# Reading a Charged Helical Face: One Binder, Many Substitutions

How do you grip a surface that is studded with acids, dotted with lysines, and greasy only in patches? That is the problem posed by one face of a four-helix bundle copper-binding protein from Planctomycetia. A binder that is too oily leaves the target's charges unanswered. One that is too charged risks placing like against like, or giving up the nonpolar contact that helices usually need.

The binder here is a 66-residue miniprotein whose two long helices are joined by a short loop. The structures, and every verdict on binding, come from computation and not from the bench.

The target sequence: MTGVAGLTGTARADDAVADVCGDGCGEGCDTCGAACLACVDSCLDEPGRKECIKLCLDCADICYTRSKVSARKGPMAGELMALCAKACDQCADECEKHKDDKTCMTCAKHCRACAEKCRAAAKAN

The starting binder: NEEELKKKVRIYVKFAYIKNKLESLHRNKVGKMSKSTAEEILIAIAILQELIVELQAAVREYLESN

Predicted starting complex, target first:
């Protein structure tokens, strides 16, 4: 197996996920995080992808952190939802510059879905 | 130098994926252990063992150079 997406052997990021979190935004943000990590792995061997890699690494970290804090109902969950939405939109903006790269476009799709969910959840608080 | 950075990022990506997968399983599956969940955990452990070997090799390489 050559990368994170291949390591699961049973599902790829775009195969494993509908656009919706199972428990508010928790499960959906884990899926976005995994898609971002798969995108980093795919981009490491491609020229011109430094910005995409940087934003995907940050987006993955923020998505997973938001998922964990939200699962605990931590006091910072609302602020993390807002930050997660921003990070996901910025990551999607960058990934969409690589329209001929299916992994980048799949990552962008997951990031947009995660951002919309996070914004809706932030407003409900 | 660029190749060294790529190696570090690949290691980080593997570690981040494994860590978050295990944390998600712990969060969502405690008390619900099935054979398929146990198999997922064993796969994650195997990947982690490989990552440990890669890091040990990197440390040995450094020590041989210095």
């Amino acid at each position: 197996m050559t990368g994170v997406a291949g390591l699961t052997g049973t599902a790829r990021a775009d195969d494993a996920v509908a656009d919706v979190c199972g428990d508010g935004c928790g499960e959906g943000c884990d899926t976005c995080g995994a898609a971002c990590l798969a995108c980093v792995d795919s981009c490491l061997d491609e020229p011109g992808r430094k910005e995409c890699i940087k934003l995907c690494l940050d987006c993955a970290d923020i998505c997973y952190t938001r998922s964990k804090v939200s699962a605990r109902k931590g006091p910072m969950a609302g602020e993390l939802m807002a930050l997660c939405a921003k990070a996901c939109d910025q990551c999607a903006d960058e990934c969409e510059k690589h329209k001929d790269d299916k992994t980048c476009m799949t990552c962008a799709k997951h990031c947009r879905a995660c951002a919309e969910k996070c914004r809706a959840a932030a407003k409900a608080n | 130098n660029e190749e060294e950075l790529k190696k570090k990022v690949r290691i980080y990506v593997k570690f981040a994926y494994i860590k978050n997968k295990l944390e998600s399983l712990h969060r969502n599956k405690v008390g619900k252990m099935s054979k398929s969940t146990a198999e997922e955990i064993l796969i994650a452990i195997a990947i982690l063992q490989e990552l440990i070997v890669e890091l040990q090799a990197a440390v040995r390489e450094y020590l041989e150079s210095n």

On the target, the acids include Asp14, Asp30, Asp41, Asp45 and Asp61. Lys50, Lys54 and Lys68 supply positive charge, while Val17, Leu37 and Leu44 offer nonpolar surface. The starting binder has no confidently predicted placement on this face, so its own contacts can't be described. Each variant below is compared with the incumbent, the best design so far.

## Histidine in place of Lys29

Does putting histidine in place of the binder's Lys29, near the end of helix 1, weaken binding? No, it is predicted to strengthen it, and by a large margin. A confident placement now appears, yet His29 itself has no steady contact with the target. The contacts therefore don't explain the gain. His29 is carried forward, and this variant becomes the incumbent.

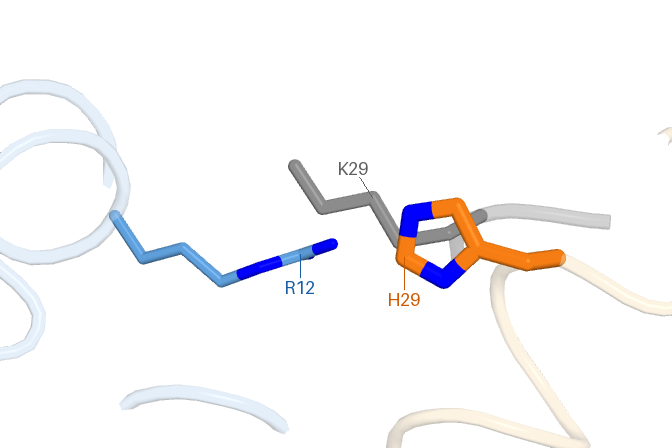
Histidine in place of the binder's Lys29, with the old side chain in gray, the new one in orange and the target's Arg12 in blue. Only one of the repeated predictions is pictured each time, with dashes for its possible hydrogen bonds; the description keeps to bonds found in a majority of the models.

## Glutamate in place of Ala44

How does glutamate in place of the binder's Ala44, in the middle of helix 2, change binding to the target? It erodes predicted binding badly, and the confident placement is lost. Ala44 has no steady target contact in the incumbent, so no lost contact accounts for this. Its neighbors in the sequence are mostly nonpolar, and a bulky charge among them may disturb the binder itself. Ala44 stays.

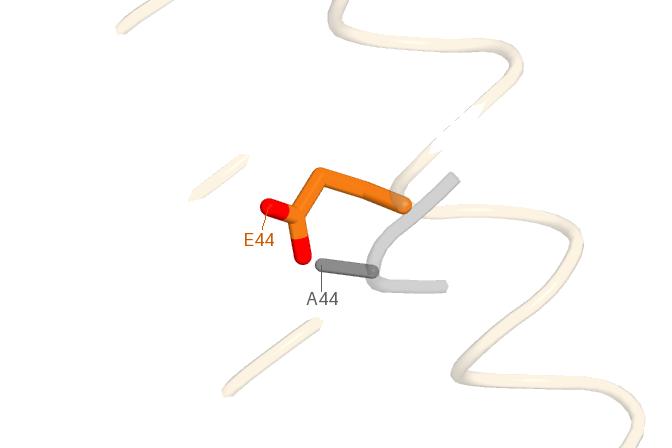
Glutamate in place of the binder's Ala44, laid onto the earlier design's pose, with no target residue close enough to be drawn.

## Aspartate in place of Asn28

With aspartate in place of the binder's Asn28, late in helix 1, how does the variant compare with the incumbent? The two are predicted to bind about equally well. Asn28 only grazes the target's Glu27, whereas Asp28 rests against the target's Val20. A charged group probably gains little from a nonpolar neighbor, which would fit the level result. The incumbent keeps Asn28.

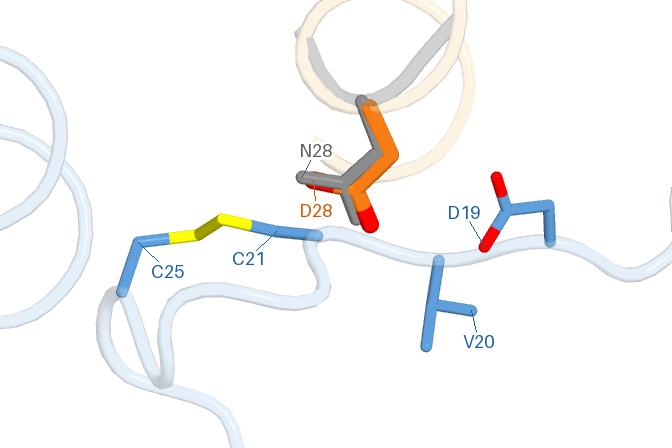
Aspartate in place of the binder's Asn28, with the old binder laid onto the new pose and the target's Asp19, Val20, Cys21 and Cys25 shown.

## Threonine in place of Tyr17, arginine in place of Ser24, glutamate in place of Ala44

Do these three substitutions together bring about stronger binding than the incumbent's? No, predicted binding weakens greatly, and no confident placement remains. In the incumbent, Tyr17 packs against the target's Ala34 and Ser24 lightly touches the target's Asp30. Arginine could in principle have paired with that acid. Glu44 was just as damaging alone, so it is a likely contributor, but the effects of the other two can't be separated. None is kept.

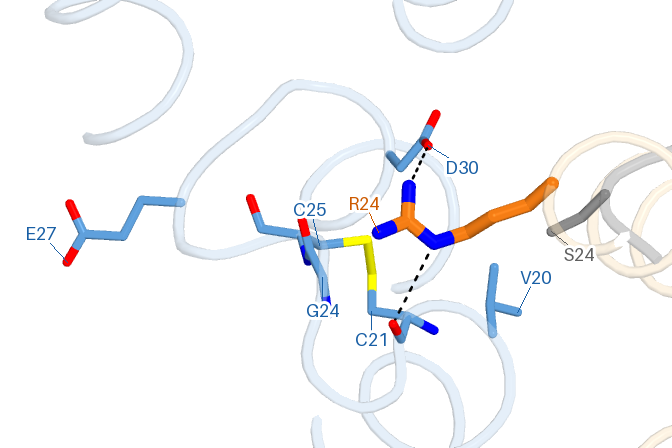
Arginine in place of the binder's Ser24, near the target's Asp30 and Glu27.

## Histidine in place of Asn20, glutamine in place of Glu23, lysine in place of Leu51

Does this trio weaken binding? Yes, by a wide margin in the prediction, with the confident placement gone again. In the incumbent, Asn20 packs on the target's Tyr64 and Glu23 forms a salt bridge with the target's Lys68. Leu51, on helix 2, has no steady target contact. Glutamine has no charge to offer Lys68, which may be part of the trouble, but the trio doesn't show which substitution matters most. All three are dropped.

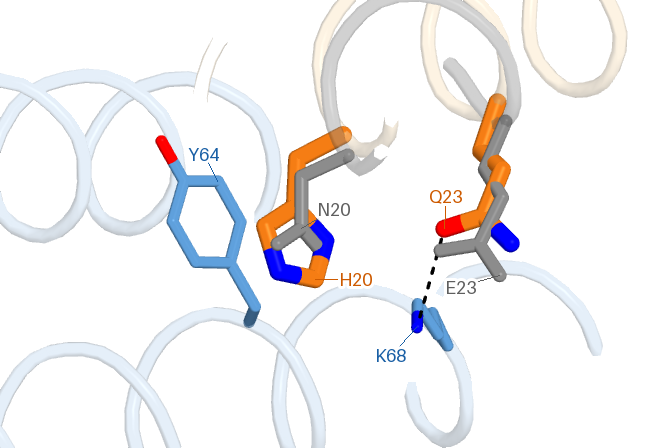
Histidine in place of the binder's Asn20 and glutamine in place of Glu23, near the target's Tyr64 and Lys68.

## Arginine in place of Ile18, glutamate in place of Ala44

How does this pair, one substitution on each helix, change binding? It erodes predicted binding. Ile18 had no steady contact, and Arg18 merely grazes the target's Val4 and Asp19. Glu44 touches nothing steadily.

The binder also shifts. Tyr12 gains packing on the target's Leu57 and a hydrogen bond to Asp61, and Ala16 settles on Leu37. In exchange, Arg10 loses its salt bridge and backbone hydrogen bond to Asp41, and Tyr17 leaves Ala34. Losing Arg10's charge pairing may outweigh the gains. The incumbent stands.

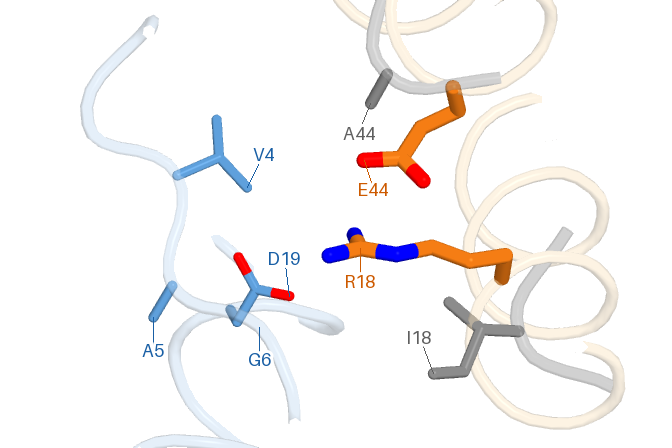
Arginine in place of the binder's Ile18 and glutamate in place of Ala44, with the old binder laid onto the new pose near the target's Val4 and Asp19.

## Histidine in place of Asn20, isoleucine in place of Leu25

Following these two helix 1 substitutions, how does the binder compare with the incumbent? It is predicted to bind comparably. His20 packs on the target's Tyr64 just as Asn20 does, and neither Leu25 nor Ile25 makes steady contact in these poses. Both changes are mild: a polar side chain for a polar one, and a nonpolar side chain for its isomer. Neither is carried forward.

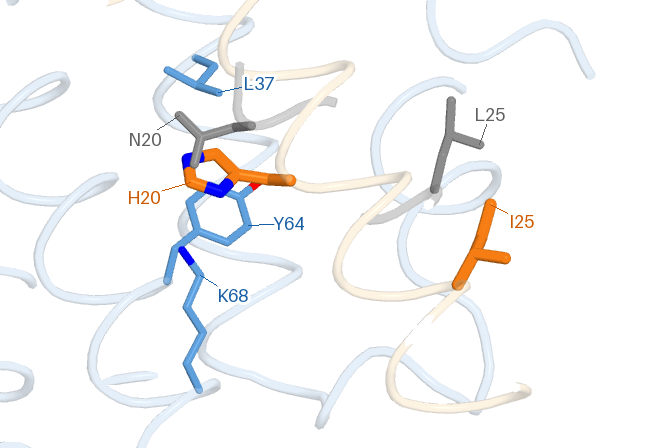
Histidine in place of the binder's Asn20 and isoleucine in place of Leu25, near the target's Leu37, Tyr64 and Lys68.

## Threonine in place of Val9, lysine in place of Ala16, threonine in place of Tyr17

Do these three substitutions along helix 1 produce stronger binding than the incumbent's? Yes, predicted binding is plainly stronger. Thr9 still packs on the target's Leu44, as Val9 did. Ala16 barely reached Leu37, but Lys16 forms a salt bridge with the target's Asp61. Thr17 gives up Tyr17's packing on Ala34 for a light touch on Leu37, and the whole pose shifts.

The new charge pair is a plausible source of the gain, though the three were never separated. Thr9, Lys16 and Thr17 join His29 in the new incumbent.

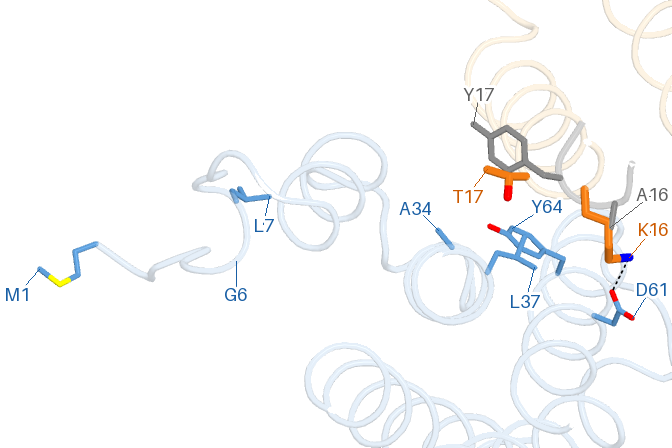
Lysine in place of the binder's Ala16 and threonine in place of Tyr17, near the target's Ala34, Leu37 and Asp61.

## Glutamate in place of Arg10, histidine in place of Asn20

Does this pair weaken binding? Yes, the prediction is worse. Arg10 forms salt bridges with the target's Asp41 and Asp45, hydrogen-bonds to the backbone of Asp41 and packs on Leu44. Glu10 keeps only the packing. His20 holds its place on Tyr64.

Elsewhere, Lys6 gains a hydrogen bond to the backbone of Leu44 and Lys16 packs on Leu37, while Ser24 loses Asp30 and Arg27 loses Ala71. Setting a negative charge before two acids is the likeliest culprit. Arg10 and Asn20 remain.

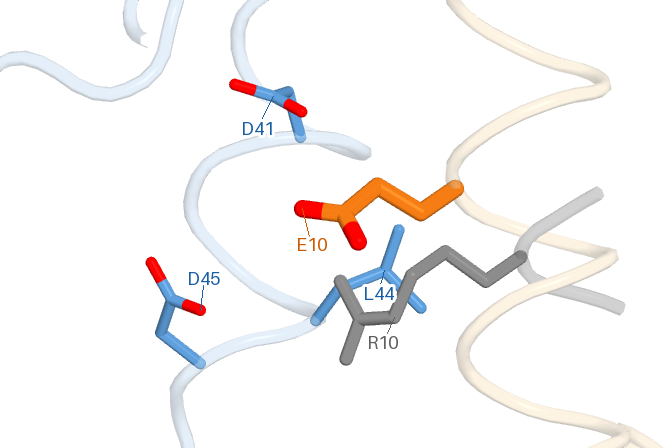
Glutamate in place of the binder's Arg10, facing the target's Asp41, Leu44 and Asp45.

## Methionine in place of Glu23, asparagine in place of Val59

How do these substitutions, one on each helix, affect binding? They erode it, according to the prediction. Glu23's salt bridge with the target's Lys68 gives way to simple packing by Met23 on the same lysine. Val59 and Asn59 both do no more than brush Leu57. The binder's Lys19 also moves away from Lys68, easing a like-charge approach, but that doesn't rescue the variant. The lost charge pair is a reasonable suspect, and both original residues stay.

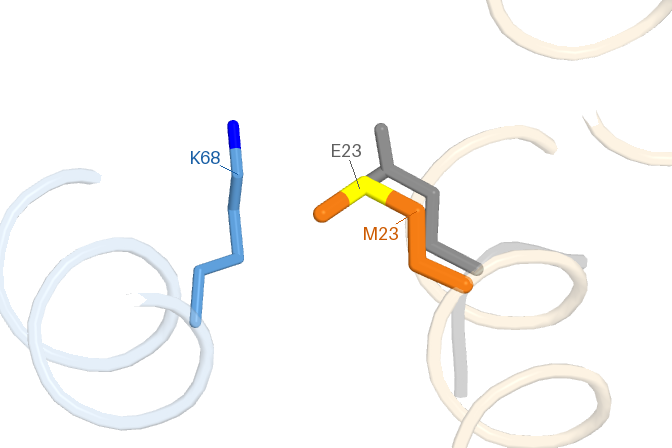
Methionine in place of the binder's Glu23, beside the target's Lys68.

## Arginine in place of Ile18, histidine in place of Asn20

With these two helix 1 substitutions made together, how does the binder compare with the incumbent? It is predicted to bind better. Ile18 had no steady target contact, but Arg18 now forms a salt bridge with the target's Asp14. His20 packs on Tyr64 as Asn20 did, and Ser24 loses its hydrogen bond to Asp30. The new pairing of opposite charges probably helps, although the two substitutions were made together. Arg18 and His20 are carried forward in a new incumbent.

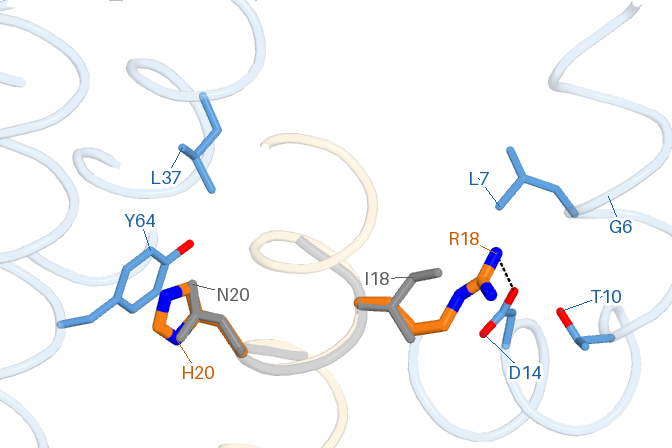
Arginine in place of the binder's Ile18 and histidine in place of Asn20, with the old binder laid onto the new pose near the target's Asp14 and Tyr64.

## Serine in place of Thr9, aspartate in place of Lys19, tyrosine in place of Leu63

Does this trio bring about stronger binding than the incumbent's? No, predicted binding falls sharply, and confidence in the placement goes with it. Thr9 packs on the target's Leu44, and Leu63, near the end of helix 2, packs on Ile53 and Lys54. Lys19 sits uncomfortably close to Lys68, so an acid there might have looked attractive. Any such benefit doesn't show. Tyrosine's bulk may not suit Leu63's place, but the trio leaves that open. The incumbent is unchanged.

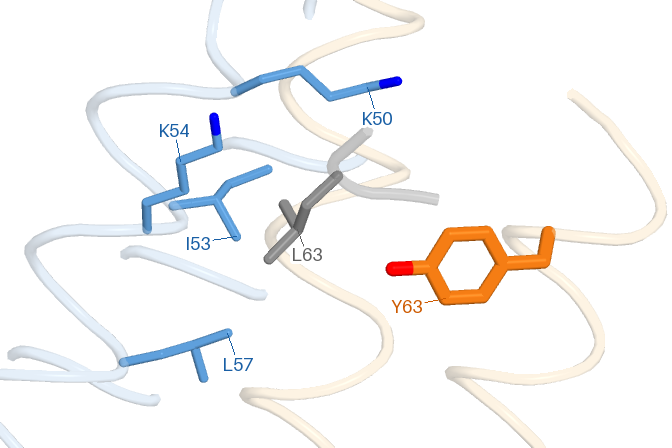
Tyrosine in place of the binder's Leu63, laid onto the earlier design's pose near the target's Ile53 and Lys54.

## Lysine in place of Arg18

Does lysine in place of the binder's Arg18 weaken binding? No, predicted binding looks about the same. Arg18's salt bridge with the target's Asp14 disappears, and Lys18 makes no steady contact of its own. Lysine does keep the positive charge in an acidic neighborhood, which may be enough to hold the result level. Arg18 stays in the incumbent.

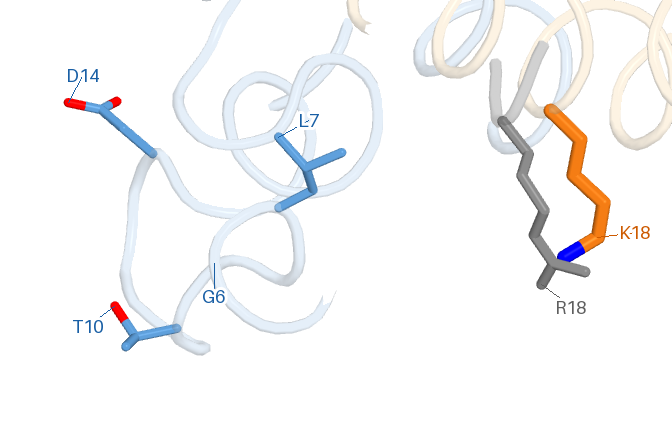
Lysine in place of the binder's Arg18, near the target's Gly6, Leu7, Thr10 and Asp14.

## Aspartate in place of Glu2, arginine in place of Lys14, aspartate in place of Glu23

How do these three substitutions, each of which preserves the sign of the charge, change binding? They erode it severely in the prediction, and no confident placement survives. In the incumbent, Glu2 pairs with the target's Lys50, Lys14 with Asp41, and Glu23 with Lys68. Aspartate is shorter than glutamate, so two of these bridges may be harder to span. Which substitution does the damage can't be told. All three original residues remain.

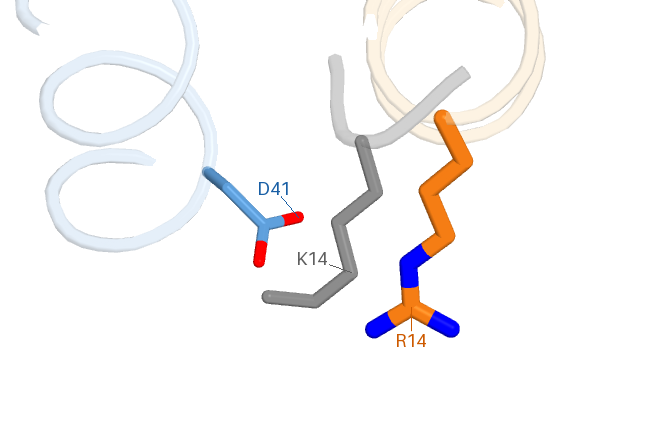
Arginine in place of the binder's Lys14, near the target's Asp41.

## Phenylalanine in place of Lys19, isoleucine in place of Leu25

Following this pair, how does the binder compare with the incumbent? The prediction puts them about level. Phe19 removes a positive charge from the vicinity of the target's Lys68 but finds no steady contact. Ile25 keeps Leu25's packing on the target's Val17 and adds Cys21 and Cys25.

The pose shifts too, bringing the binder's Leu22 onto Ala13, and Ala44 and Leu48 onto Thr10. Why these additions yield no predicted gain isn't clear from the contacts. Lys19 and Leu25 stay.

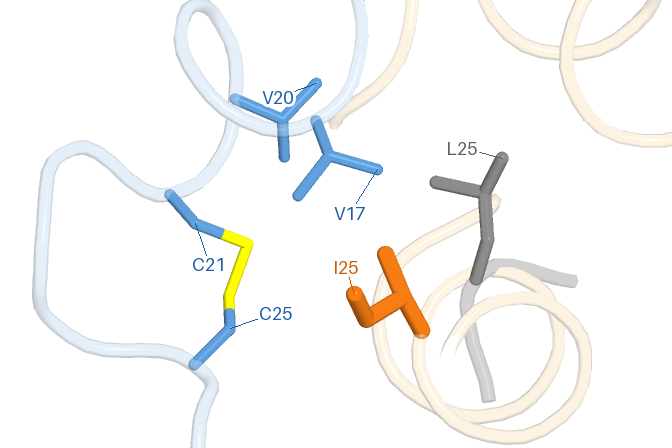
Isoleucine in place of the binder's Leu25, near the target's Val17, Val20, Cys21 and Cys25.

## Isoleucine in place of Thr17

Does isoleucine in place of the binder's Thr17 bring about stronger binding? No, predicted binding roughly matches the incumbent's. Thr17 barely meets the target's Leu37, while the more nonpolar Ile17 packs on both Val20 and Leu37.

Other gains follow: Lys21 forms a salt bridge with Asp19 and hydrogen-bonds to its backbone, and Ser24 hydrogen-bonds to the backbone of Gly24. But Val13 leaves Leu37 and Arg27 leaves Ala71, so gains and losses may simply offset. Thr17 is retained.

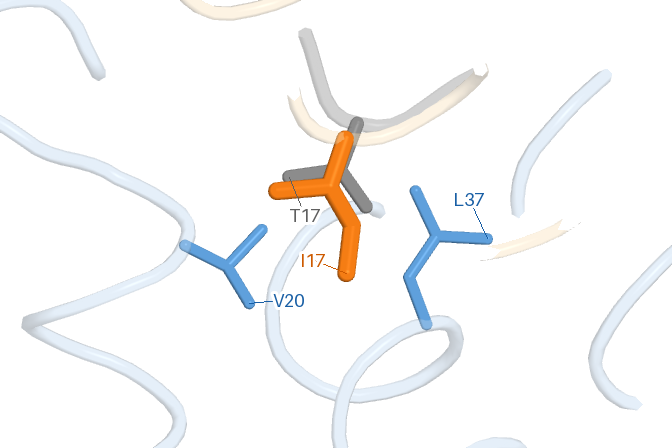
Isoleucine in place of the binder's Thr17, near the target's Val20 and Leu37.

## Alanine in place of Lys6, valine in place of Leu25, arginine in place of Leu63

Does this trio weaken binding? Yes, heavily in the prediction, and the placement is no longer confident. Lys6 packs on the target's Leu44, Leu25 on Val17, and Leu63 on Ile53 and Lys54. Alanine and valine are smaller than what they replace, and Arg63 brings positive charge toward Lys54. Any of these could hurt, and the variant doesn't single one out. None is adopted.

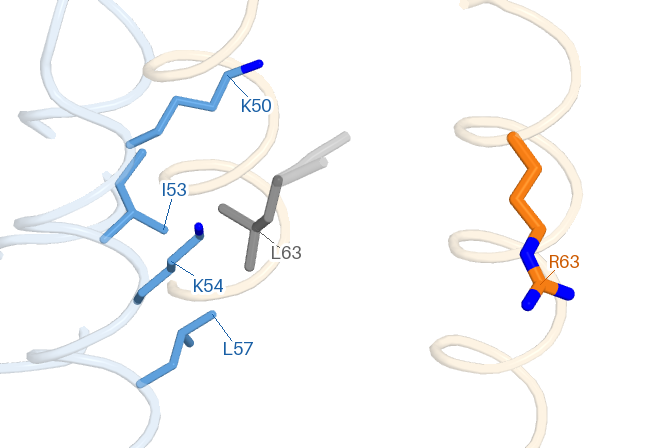
Arginine in place of the binder's Leu63, laid onto the earlier design's pose near the target's Ile53 and Lys54.

## Valine in place of Thr9, isoleucine in place of Arg18, asparagine in place of His20

How does restoring these three starting residues change binding? It erodes predicted binding. Val9 still packs on the target's Leu44 and Asn20 on Tyr64, but Ile18 loses the salt bridge with Asp14. Glu2 also lets go of Lys50, and Lys6 of Leu44, while Arg27 gains packing on Ser67. Since positions 9 and 20 keep their contacts, the missing charge at position 18 is the likelier cause. The incumbent holds.

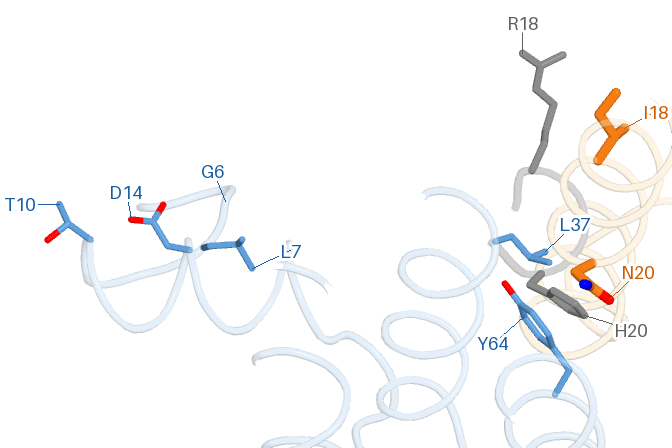
Asparagine in place of the binder's His20 and isoleucine in place of Arg18, near the target's Tyr64 and Asp14.

## Isoleucine in place of Arg18, histidine in place of Arg27

With both helix 1 arginines replaced, how does the binder compare with the incumbent? It is predicted to bind far worse, without a confident placement. Arg18 pairs with the target's Asp14, while Arg27 pairs with Asp30 and packs on Ala71. Isoleucine has no charge, and histidine is shorter and often neutral, so both acids may go unanswered. The share owed to each substitution is unknown. Both arginines stay.

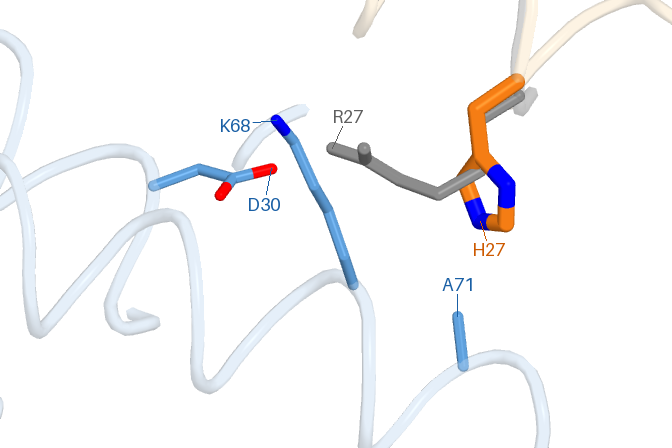
Histidine in place of the binder's Arg27, near the target's Asp30, Lys68 and Ala71.

## The design that remains

The overall best is the variant that introduced Arg18 and His20. It also carries Thr9, Lys16, Thr17 and His29, and is predicted to bind far better than the starting design.

The final binder: NEEELKKKTRIYVKFKTRKHKLESLHRNHVGKMSKSTAEEILIAIAILQELIVELQAAVREYLESN

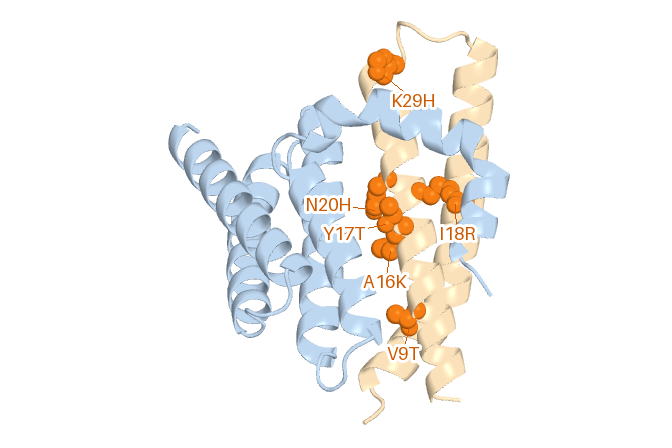
The whole final complex, with the target in pale blue, the binder in pale orange, and the side chains that differ from the start as orange spheres.

## What this target wants from a binder

The predictions favor a helix 1 that answers the target's acids with positive charge. Arg10 meets Asp41 and Asp45, Lys14 meets Asp41, Lys16 meets Asp61, Arg18 meets Asp14, and Arg27 meets Asp30. Position 18 accepts lysine as well as arginine, while both variants that returned it to isoleucine fared worse, though always with other changes. Glutamate at position 10 is best avoided.

The target's lysines call for the opposite. Glu2 serves Lys50 and Glu23 serves Lys68. Glutamine, methionine and aspartate at position 23 all appeared in weaker variants, never alone, so keeping glutamate is the cautious choice.

Nonpolar contact fills the gaps. Val13 packs on Leu37 and Val40, Leu25 on Val17, and Leu63 on Ile53 and Lys54. Isoleucine looks acceptable at position 25. Tyrosine and arginine at position 63 came only in variants that failed badly, which argues for leucine without proving it. Tyr62 and Ser65 both engage Lys50 and were never varied.

Some positions are forgiving. Threonine and valine both pack on Leu44 from position 9, asparagine and histidine both pack on Tyr64 from position 20, and position 17 takes threonine or isoleucine equally well.

Finally, not everything important touches the target. The predictions strongly favor alanine over glutamate at position 44, and histidine over lysine at position 29, though contacts explain neither preference.